Editing an antibody Fv against a fungal protein kinase

The target was a serine/threonine protein kinase from leotiomyceta, possibly just one domain of it.

Target sequence: MAFLGALESALAHLHNLGLAHNDLNPANILISETGMPVLIDFDSCRPIGQRLLHSRGTPGWTDESDSWDTSEIRHDTFAIEKIRGWLDEQLKVVGPTL

Starting Fv: VH: QVQLVQSGAEVKKPGSSVKVSCKASGGSISAFPVSWVRQAPGQGLEWMGWIIPVLGMINYAQKFQGRVIITADESSNTAYMELNSLKSEDTAVYYCAKPTPNSEGLYSLADLGIFAIWGQGTMVTVSS VL: DIVLTQTPLSLPVSLGDQASISCRSSQSLLHSNGNNYLHWYLQKPGQSPKLLIYKASNRASGVPDRFSGSGSGTDFTLKISRVEAEDLGVYFCSQSLDNSPVTFGAGTKLELK

In silico complex, binder last:
């Protein structure tokens, strides 16, 4: 869906700047007036490869097998796949738009 | 501040349909989720479903799946709930409701089910 | 669906009393983000519900500080430190832990003795 595609683009932009969010979950994603995703809560955001201080992401939105030693793109891509599944499961019906 | 104003009371016969409107003012109906909640006389609240126009998504509570149609019309700034095959137990006040945005006018993806603003309600009476 | 059980169903009070209403959930409402997605609404006679408390303990805008919410996981409480006439009505707890389906408790009627 267009919202998830826009979210992936926003994350790709962040990753191109050499940063990872490291705490992506539904509470850190806002919906703008135009239906665009807005990322918030950059407390865990660090340059890729840099050591994470206190953050281990949010339980339920992280890969439990991951070591979480450093800021990594895979933390964000894993979380997005969880968010996609979470939206699909909760809404159950993706009907035609009006 | 967004306000939600609903259509007037309706009296319907069993087997017919009703379509309740919910007009937004102070904001675009497409910019926020709209939920529908009903309350039978003297009873509690029952969530029926929602539409999230900016995401193009519609979700119905399982109890109403197949009988309810929720839509939004951006040109009239109005959401609608249509309930088909009415029965006497569908006699209720029907409310539209929405979450509140943050201070910047944005809606958290996790907070869509917190109903901060409600329409005034529409009484639908189903009697033979 | 997540079931919310409110107690008591009827709560007779005198003005000035402290009131306490319980809501128990069939599943934990503690979201992985650290918030409890349990909310409280007041519905006065002939009116729409009004949001009082969201995410267990946060007062909605314009709600007096005599209202407070507490609890986590499955057990939640709404307290009114000093009941006023405008507080009479039916109180509903509600959960929105995965946004949908939203469910409500059966309600607690706060009424004069």
């Amino acid at each position: 869906m267009a919202f998830l595609g826009a979210l992936e683009s926003a994350l790709a932009h962040l990753h191109n700047l050499g940063l990872a969010h490291n705490d992506l979950n539904p509470a850190n994603i806002l919906i703008s007036e135009t239906g665009m995703p807005v990322l918030i809560d950059f407390d865990s955001c660090r340059p890729i490869g840099q050591r994470l201080l206190h953050s281990r992401g949010t339980p339920g939105w992280t890969d439990e097998s991951d070591s979480w030693d450093t800021s990594e793109i895979r933390h964000d891509t894993f979380a997005i796949e969880k968010i996609r599944g979470w939206l699909d499961e909760q809404l159950k019906v993706v009907g035609p738009t009006l | 501040q967004v306000q939600l104003v609903q259509s007037g009371a309706e009296v319907k016969k069993p087997g017919s349909s009703v379509k309740v409107s919910c007009k937004a003012s102070g904001g675009s109906i497409s910019a926020f989720p709209v939920s529908w909640v009903r309350q039978a006389p003297g009873q509690g609240l029952e969530w029926m479903g929602w539409i999230i126009p900016v995401l193009g998504m519609i979700n119905y509570a399982q109890k109403f799946q197949g009988r309810v149609i929720i839509t939004a019309d951006e040109s009239s700034n109005t959401a609608y709930m249509e309930l088909n095959s009415l029965k006497s137990e569908d006699t209720a006040v029907y409310y539209c409701a929405k979450p509140t945005p943050n201070s910047e006018g944005l809606y958290s993806l996790a907070d869509l089910g917190i109903f901060a603003i409600w329409g005034q309600g529409t009484m639908v009476t189903v009697s033979s | 669906d997540i079931v919310l059980t409110q107690t008591p169903l009827s709560l007779p009070v005198s003005l000035g009393d402290q009131a306490s209403i319980s809501c128990r959930s069939s599943q934990s409402l503690l979201h992985s983000n650290g918030n409890n997605y349990l909310h409280w609404y007041l519905q006065k006679p002939g009116q729409s519900p009004k949001l009082l408390i969201y995410k267990a303990s946060n007062r909605a805008s314009g709600v007096p500080d005599r209202f407070s919410g507490s609890g986590s996981g499955t057990d939640f409480t709404l307290k009114i430190s000093r009941v006023e006439a405008e507080d009479l009505g039916v109180y509903f707890c509600s959960q929105s832990l995965d946004n949908s389906p939203v469910t409500f408790g059966a309600g607690t009627k706060l009424e004069l003795k």

The site combined a strand, a helix and neighbouring loops. Fv residues are marked HC (heavy chain) or LC (light chain) and numbered sequentially along each chain; unmarked residues are the target's. All structures and effects on binding were computed, not measured. Each mutant was compared with the parent sequence, the best design up to that point.

The first mutant was HC p.Ala31Arg/p.Tyr107Asp. HC Ala31, in CDR-H1, had rested against Glu33, and HC Tyr107, in CDR-H3, had made a backbone-to-backbone hydrogen bond with Ile31. Predicted binding was greatly reduced. No reliable pose emerged, so neither new charge could be singled out.

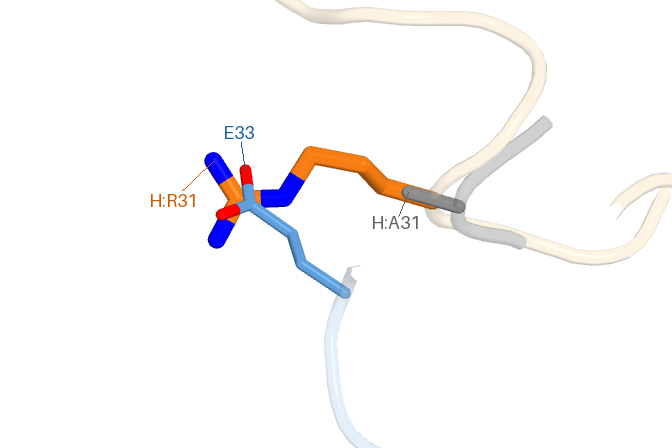
HC p.Ala31Arg near Glu33, overlaid on the parent's pose, with the old side chain gray, the new one orange and target residues blue. Throughout, dashed lines are the polar contacts of just the one model drawn; the text follows the consensus of the predictions, so the two can differ.

HC p.Gly56Thr/p.Tyr107Phe changed a CDR-H2 glycine with no steady target contact and removed the hydroxyl from the tyrosine paired with Ile31. The edits were predicted to weaken binding. The pose was uncertain, leaving no contacts to explain why.

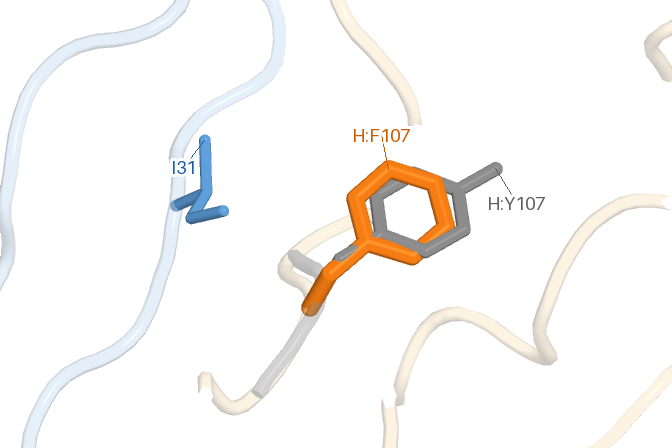
HC p.Tyr107Phe beside Ile31.

In CDR-L3, LC p.Asn99Leu/p.Ser100Asn replaced an asparagine lying against Trp86 and a serine grazing Gln90. Predicted binding was essentially unchanged. LC Leu99 kept the Trp86 contact and hydrogen-bonded to Gln90 through its backbone, but LC Asp98 lost its bond to Trp86, perhaps cancelling the gain.

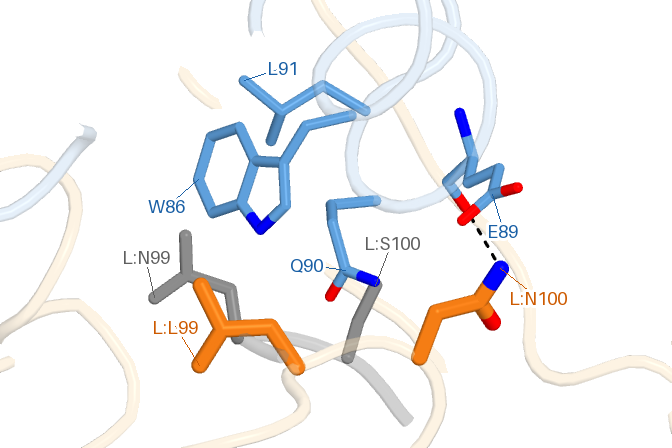
LC p.Asn99Leu/p.Ser100Asn with Trp86, Glu89, Gln90 and Leu91.

HC p.Leu109His was combined with LC p.Ser32Val. The CDR-H3 leucine had nestled among Pro26, Ile29, Ile31, Trp86 and Leu87, its backbone bonded to Ile29; the CDR-L1 serine had hydrogen-bonded to Trp61 and the Pro59 backbone. The modelled interface deteriorated sharply, with no dependable pose. Polar histidine probably suited that hydrophobic pocket poorly, though valine also lacked the serine's hydroxyl.

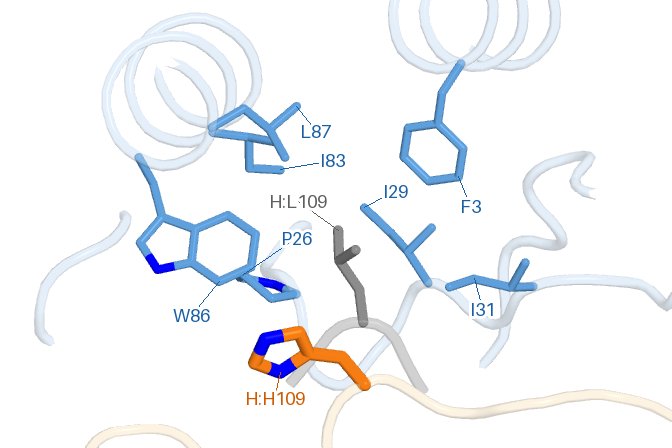
HC p.Leu109His among Phe3, Pro26, Ile29, Ile31, Trp86 and Leu87.

HC p.Ile51Val/p.Leu106Val shortened two side chains. HC Ile51 had no steady target contact, whereas HC Leu106 had lain across Leu30, Ser32 and Val38. The modelled interaction became much weaker. No pose could be trusted, but valine may have been too short to cover that patch.

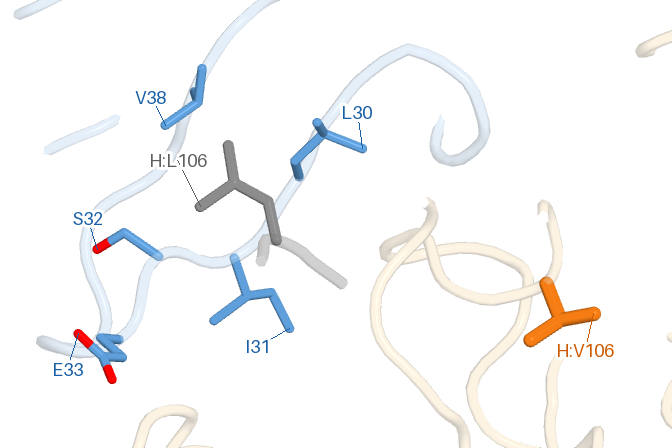
HC p.Leu106Val overlaid on the parent's pose, near Leu30, Ser32 and Val38.

HC p.Ile51Leu/p.Asn102Gly changed the same isoleucine and a CDR-H3 asparagine that brushed Leu30. This was predicted to impair binding. Neither new residue held a target contact, and HC Leu109 traded Leu87 for Phe3. These small changes offered no clear explanation.

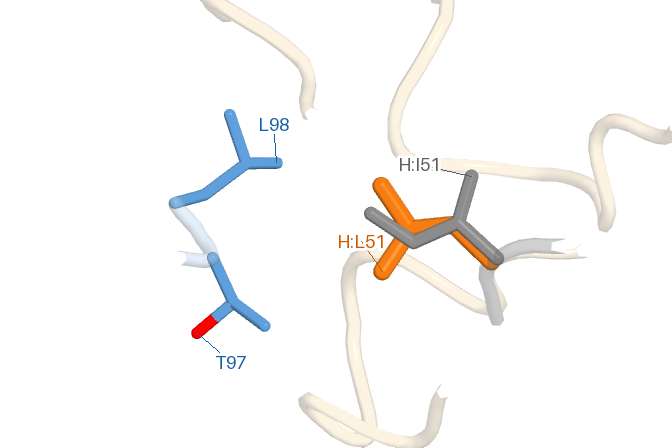
HC p.Ile51Leu with the target's Thr97 and Leu98.

HC p.Tyr107Phe returned alongside LC p.Asp98Leu. The tyrosine had paired with Ile31, and the aspartate had hydrogen-bonded to Trp86 and, through its backbone, Gln90. Predicted binding was reduced. HC Phe107 kept the backbone bond, while LC Leu98 only packed against Pro26 and Trp86, and LC Ser32 lost its bond to Trp61. The missing hydrogen bonds may have mattered, although both mutants carrying HC Phe107 fared worse.

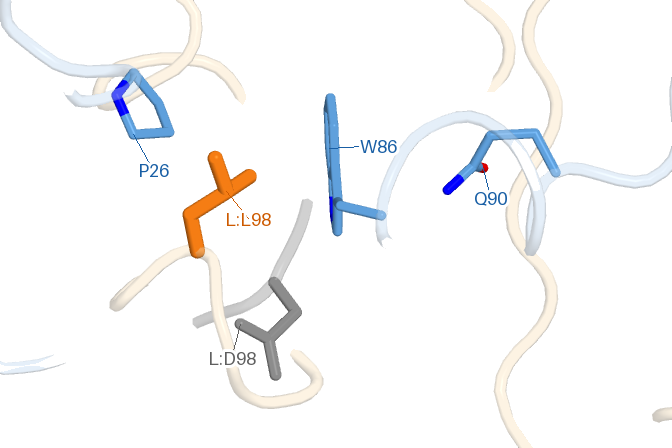
LC p.Asp98Leu with Pro26, Trp86 and Gln90.

HC p.Trp50Ala/p.Ser108Tyr altered a CDR-H2 tryptophan that skimmed Leu91 and a CDR-H3 serine loosely touching Pro26, Ala27, Ile29 and Leu30. The modelled interaction stayed about as strong. HC Ala50 made no steady contact and HC Tyr108 leaned on Leu30, so either both edits were tolerated or they offset each other.

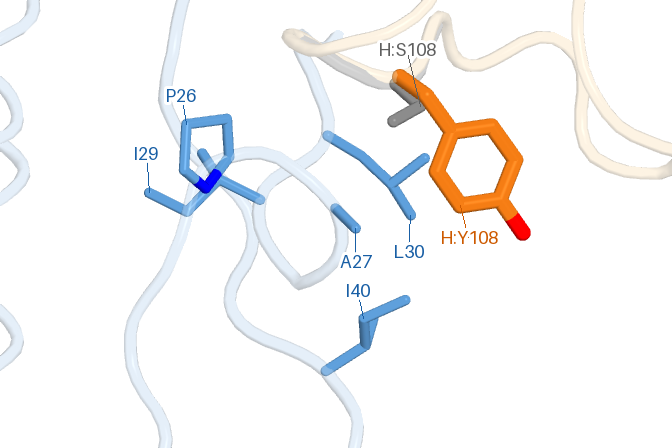
HC p.Ser108Tyr near Pro26, Ala27, Ile29 and Leu30.

In CDR-L1, LC p.His31Tyr/p.Asn33Lys replaced a histidine just reaching Trp61 and an asparagine resting on Ala27. The pair was predicted to strengthen binding and entered the parent sequence. LC Tyr31 packed against Ala27, Thr58 and Trp61, hydrogen-bonding to the last. LC Lys33 formed a salt bridge with Asp41 and a hydrogen bond with Asn28. The pose shifted, costing hydrogen bonds to the Pro59 and Gln90 backbones, but aromatic packing and charge pairing plausibly outweighed that.

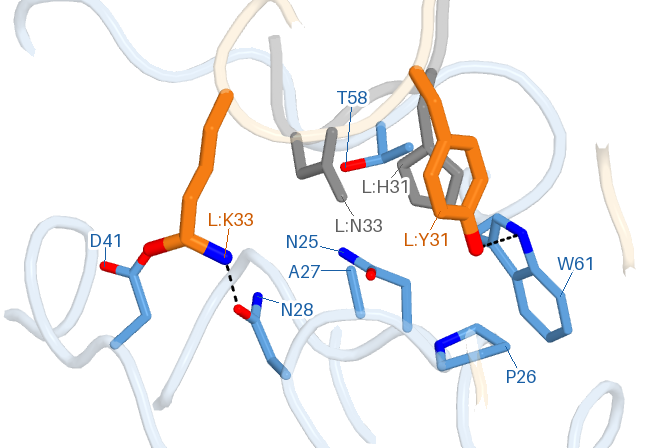
LC p.His31Tyr/p.Asn33Lys with Ala27, Asn28, Asp41, Thr58 and Trp61, the old binder overlaid on the new pose.

Next came HC p.Asn59Ser/p.Leu109Lys. The CDR-H2 asparagine had hydrogen-bonded to Gln90, and the leucine had sat among Phe3, Pro26, Ile29, Ile31 and Trp86. Predicted binding fell steeply, and no convincing pose remained. Burying a charge there was probably costly, consistent with the histidine mutant, though neither edit was tested alone.

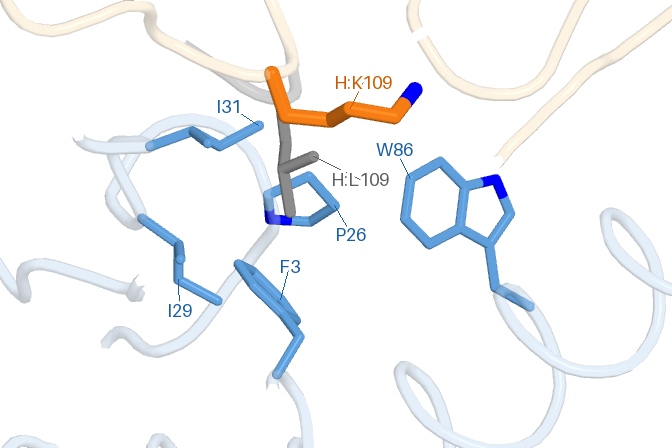
HC p.Leu109Lys among Phe3, Pro26, Ile29, Ile31 and Trp86.

HC p.Tyr107Ile/p.Ala110Met changed the Ile31 partner and a CDR-H3 alanine that touched Pro26 and Ala27, with a backbone bond to Pro26. The modelled interface improved, and both edits joined the parent sequence. HC Ile107 preserved its backbone bond. HC Met110 lost its own but extended its packing to Trp86, while HC Ala31 and HC Phe32 settled against Glu33, the latter also against Ser32. Methionine's reach and isoleucine's preference for strand geometry could each have helped.

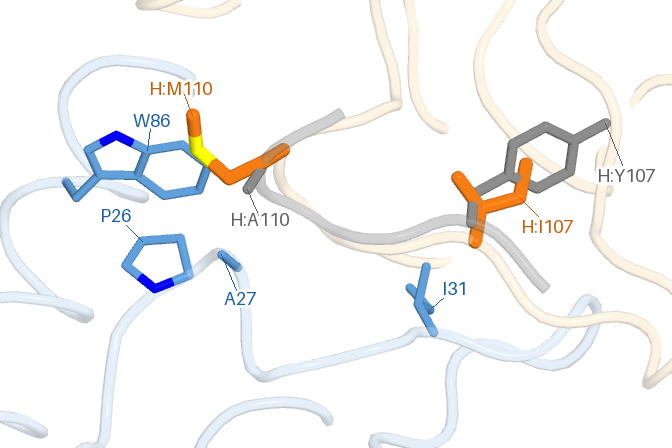
HC p.Tyr107Ile/p.Ala110Met with Pro26, Ala27, Ile31 and Trp86.

HC p.Ala31Ser/p.Leu106Arg revisited the alanine on Glu33 and the leucine covering Leu30, Ser32 and Val38. These edits were predicted to weaken binding greatly. HC Arg106 still reached Leu30 and Val38 but not Ser32, HC Ser31 had no steady contact, and HC Phe32 lost its packing. Together with the valine mutant, this suggested that the patch favored leucine's size and nonpolar character.

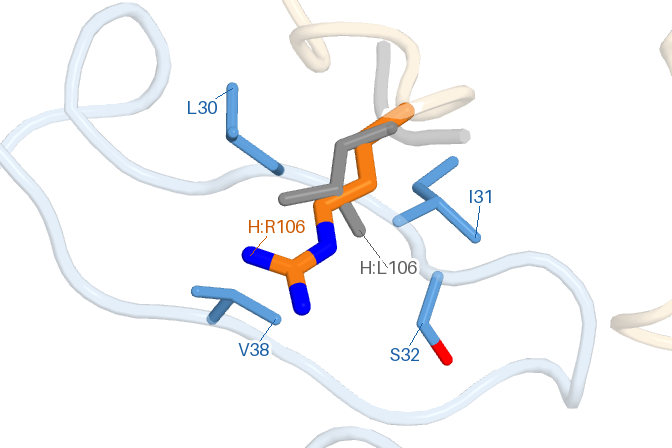
HC p.Leu106Arg with Leu30, Ile31, Ser32 and Val38.

HC p.Ser108Leu and LC p.Ser100Thr enlarged two serines, the first by now hydrogen-bonded to the Ala27 backbone, the second against Gln90. The modelled interaction grew weaker. HC Leu108 exchanged that bond for packing on Leu30, and LC Thr100 scarcely reached Gln90. Since tyrosine had been accommodated at HC 108 earlier, lost contacts seemed a likelier cause than bulk.

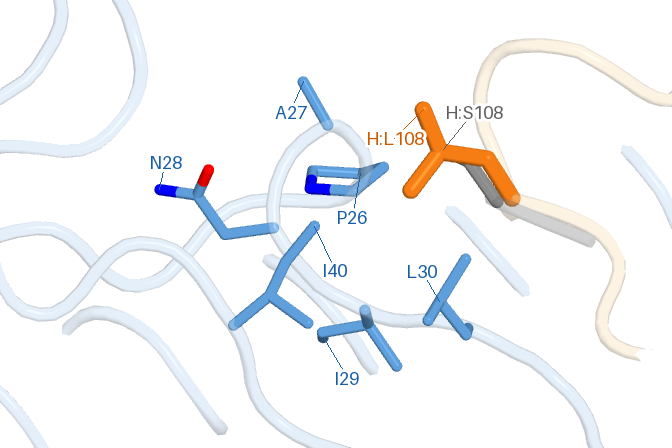
HC p.Ser108Leu near Ala27, Asn28, Ile29 and Leu30.

HC p.Gly105Leu was paired with LC p.Asp98Ala. The CDR-H3 glycine had lightly touched Ile31, Ser32 and Glu33; the aspartate now only grazed Gln90. Predicted binding was reduced. HC Leu105 gained packing and a backbone bond with Glu33, but HC Ala31 and HC Phe32 lost their contacts, suggesting that the added side chain displaced CDR-H1. LC Ala98 still grazed Gln90.

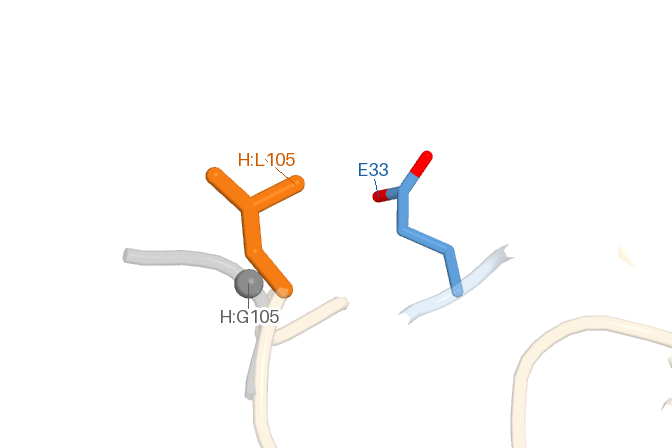
HC p.Gly105Leu beside Glu33.

HC p.Gly105Asn and LC p.Tyr31Asn changed that glycine again, plus the tyrosine touching Ala27 and bonded to Trp61. The modelled interface deteriorated severely. HC Asn105 made only faint contacts, the same CDR-H1 packing vanished, and LC Asn31 had no steady hold on the target. Losing the tyrosine probably compounded the cost of replacing glycine.

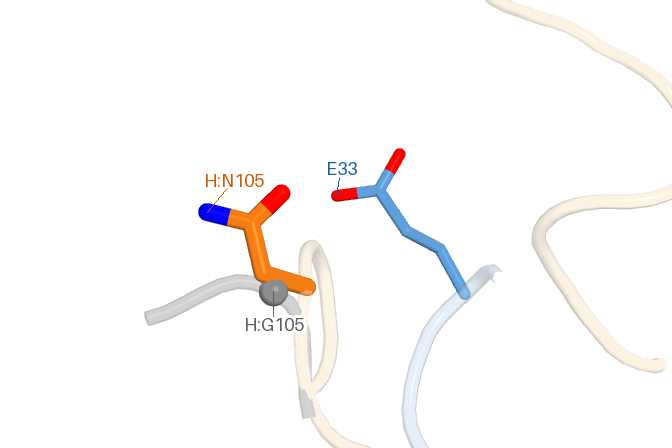
HC p.Gly105Asn beside Glu33.

HC p.Met57Ser was combined with LC p.Asn99Val. The CDR-H2 methionine had packed against Met1, Leu87 and Leu91, while the asparagine only brushed Trp86 and Gln90. Predicted binding was improved, and both edits were kept. HC Ser57 hydrogen-bonded to the Leu91 backbone, LC Val99 packed against Gln90 and bonded to it through its backbone, and HC Leu112 gained contact with Leu91. The smaller serine may have let the helix sit closer, though valine's share could not be separated.

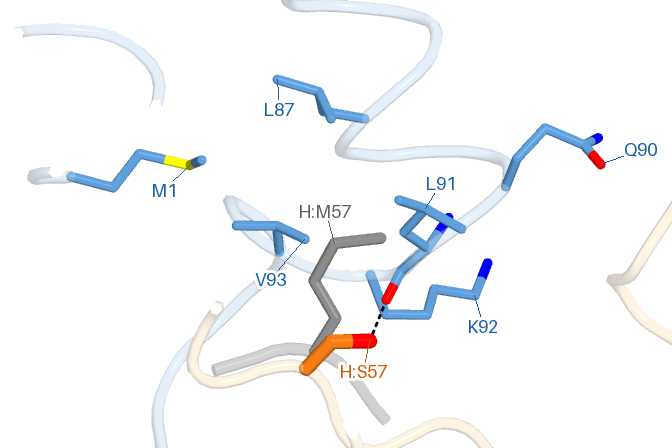
HC p.Met57Ser with Met1, Leu87, Gln90 and Leu91.

That mutant was the best overall, carrying HC p.Met57Ser/p.Tyr107Ile/p.Ala110Met and LC p.His31Tyr/p.Asn33Lys/p.Asn99Val. Its interface was modelled with confidence, and its predicted binding was far stronger than the starting Fv's.

Final Fv: VH: QVQLVQSGAEVKKPGSSVKVSCKASGGSISAFPVSWVRQAPGQGLEWMGWIIPVLGSINYAQKFQGRVIITADESSNTAYMELNSLKSEDTAVYYCAKPTPNSEGLISLMDLGIFAIWGQGTMVTVSS VL: DIVLTQTPLSLPVSLGDQASISCRSSQSLLYSKGNNYLHWYLQKPGQSPKLLIYKASNRASGVPDRFSGSGSGTDFTLKISRVEAEDLGVYFCSQSLDVSPVTFGAGTKLELK

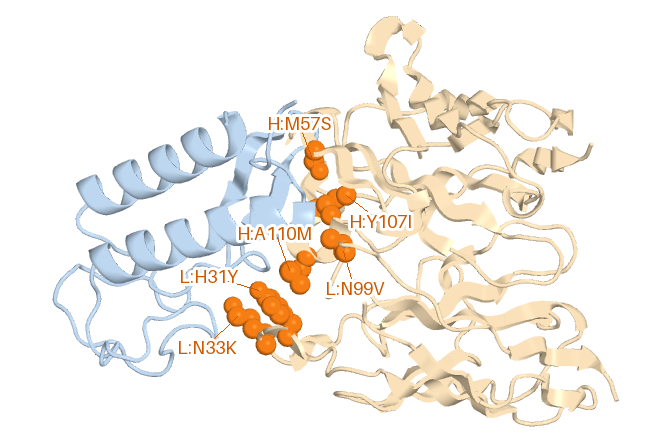
The final complex, with the target pale blue, the binder pale orange and side chains differing from the start as orange spheres.

With all edits tested in pairs, individual preferences remained inferences. The predictions favored a hydrophobic CDR-H3 running along the target's strand, with backbone bonds from HC Ile107 to Ile31 and HC Leu109 to Ile29. They favored leucine at HC 109 in the pocket lined by Phe3, Pro26, Ile29, Ile31 and Trp86, leucine at HC 106 over Leu30 and Val38, and methionine at HC 110 reaching Trp86.

Around that core, they favored tyrosine at LC 31 bonding to Trp61, lysine at LC 33 pairing with Asp23 and Asp41, a small hydrogen-bonding residue at HC 57 by Leu91, and valine at LC 99 against Gln90. They argued against polar or charged replacements for either core leucine, shortening HC Leu106, replacing LC Asp98 with a nonpolar residue, and adding a side chain at HC Gly105, which appeared to cost CDR-H1 its hold on Glu33.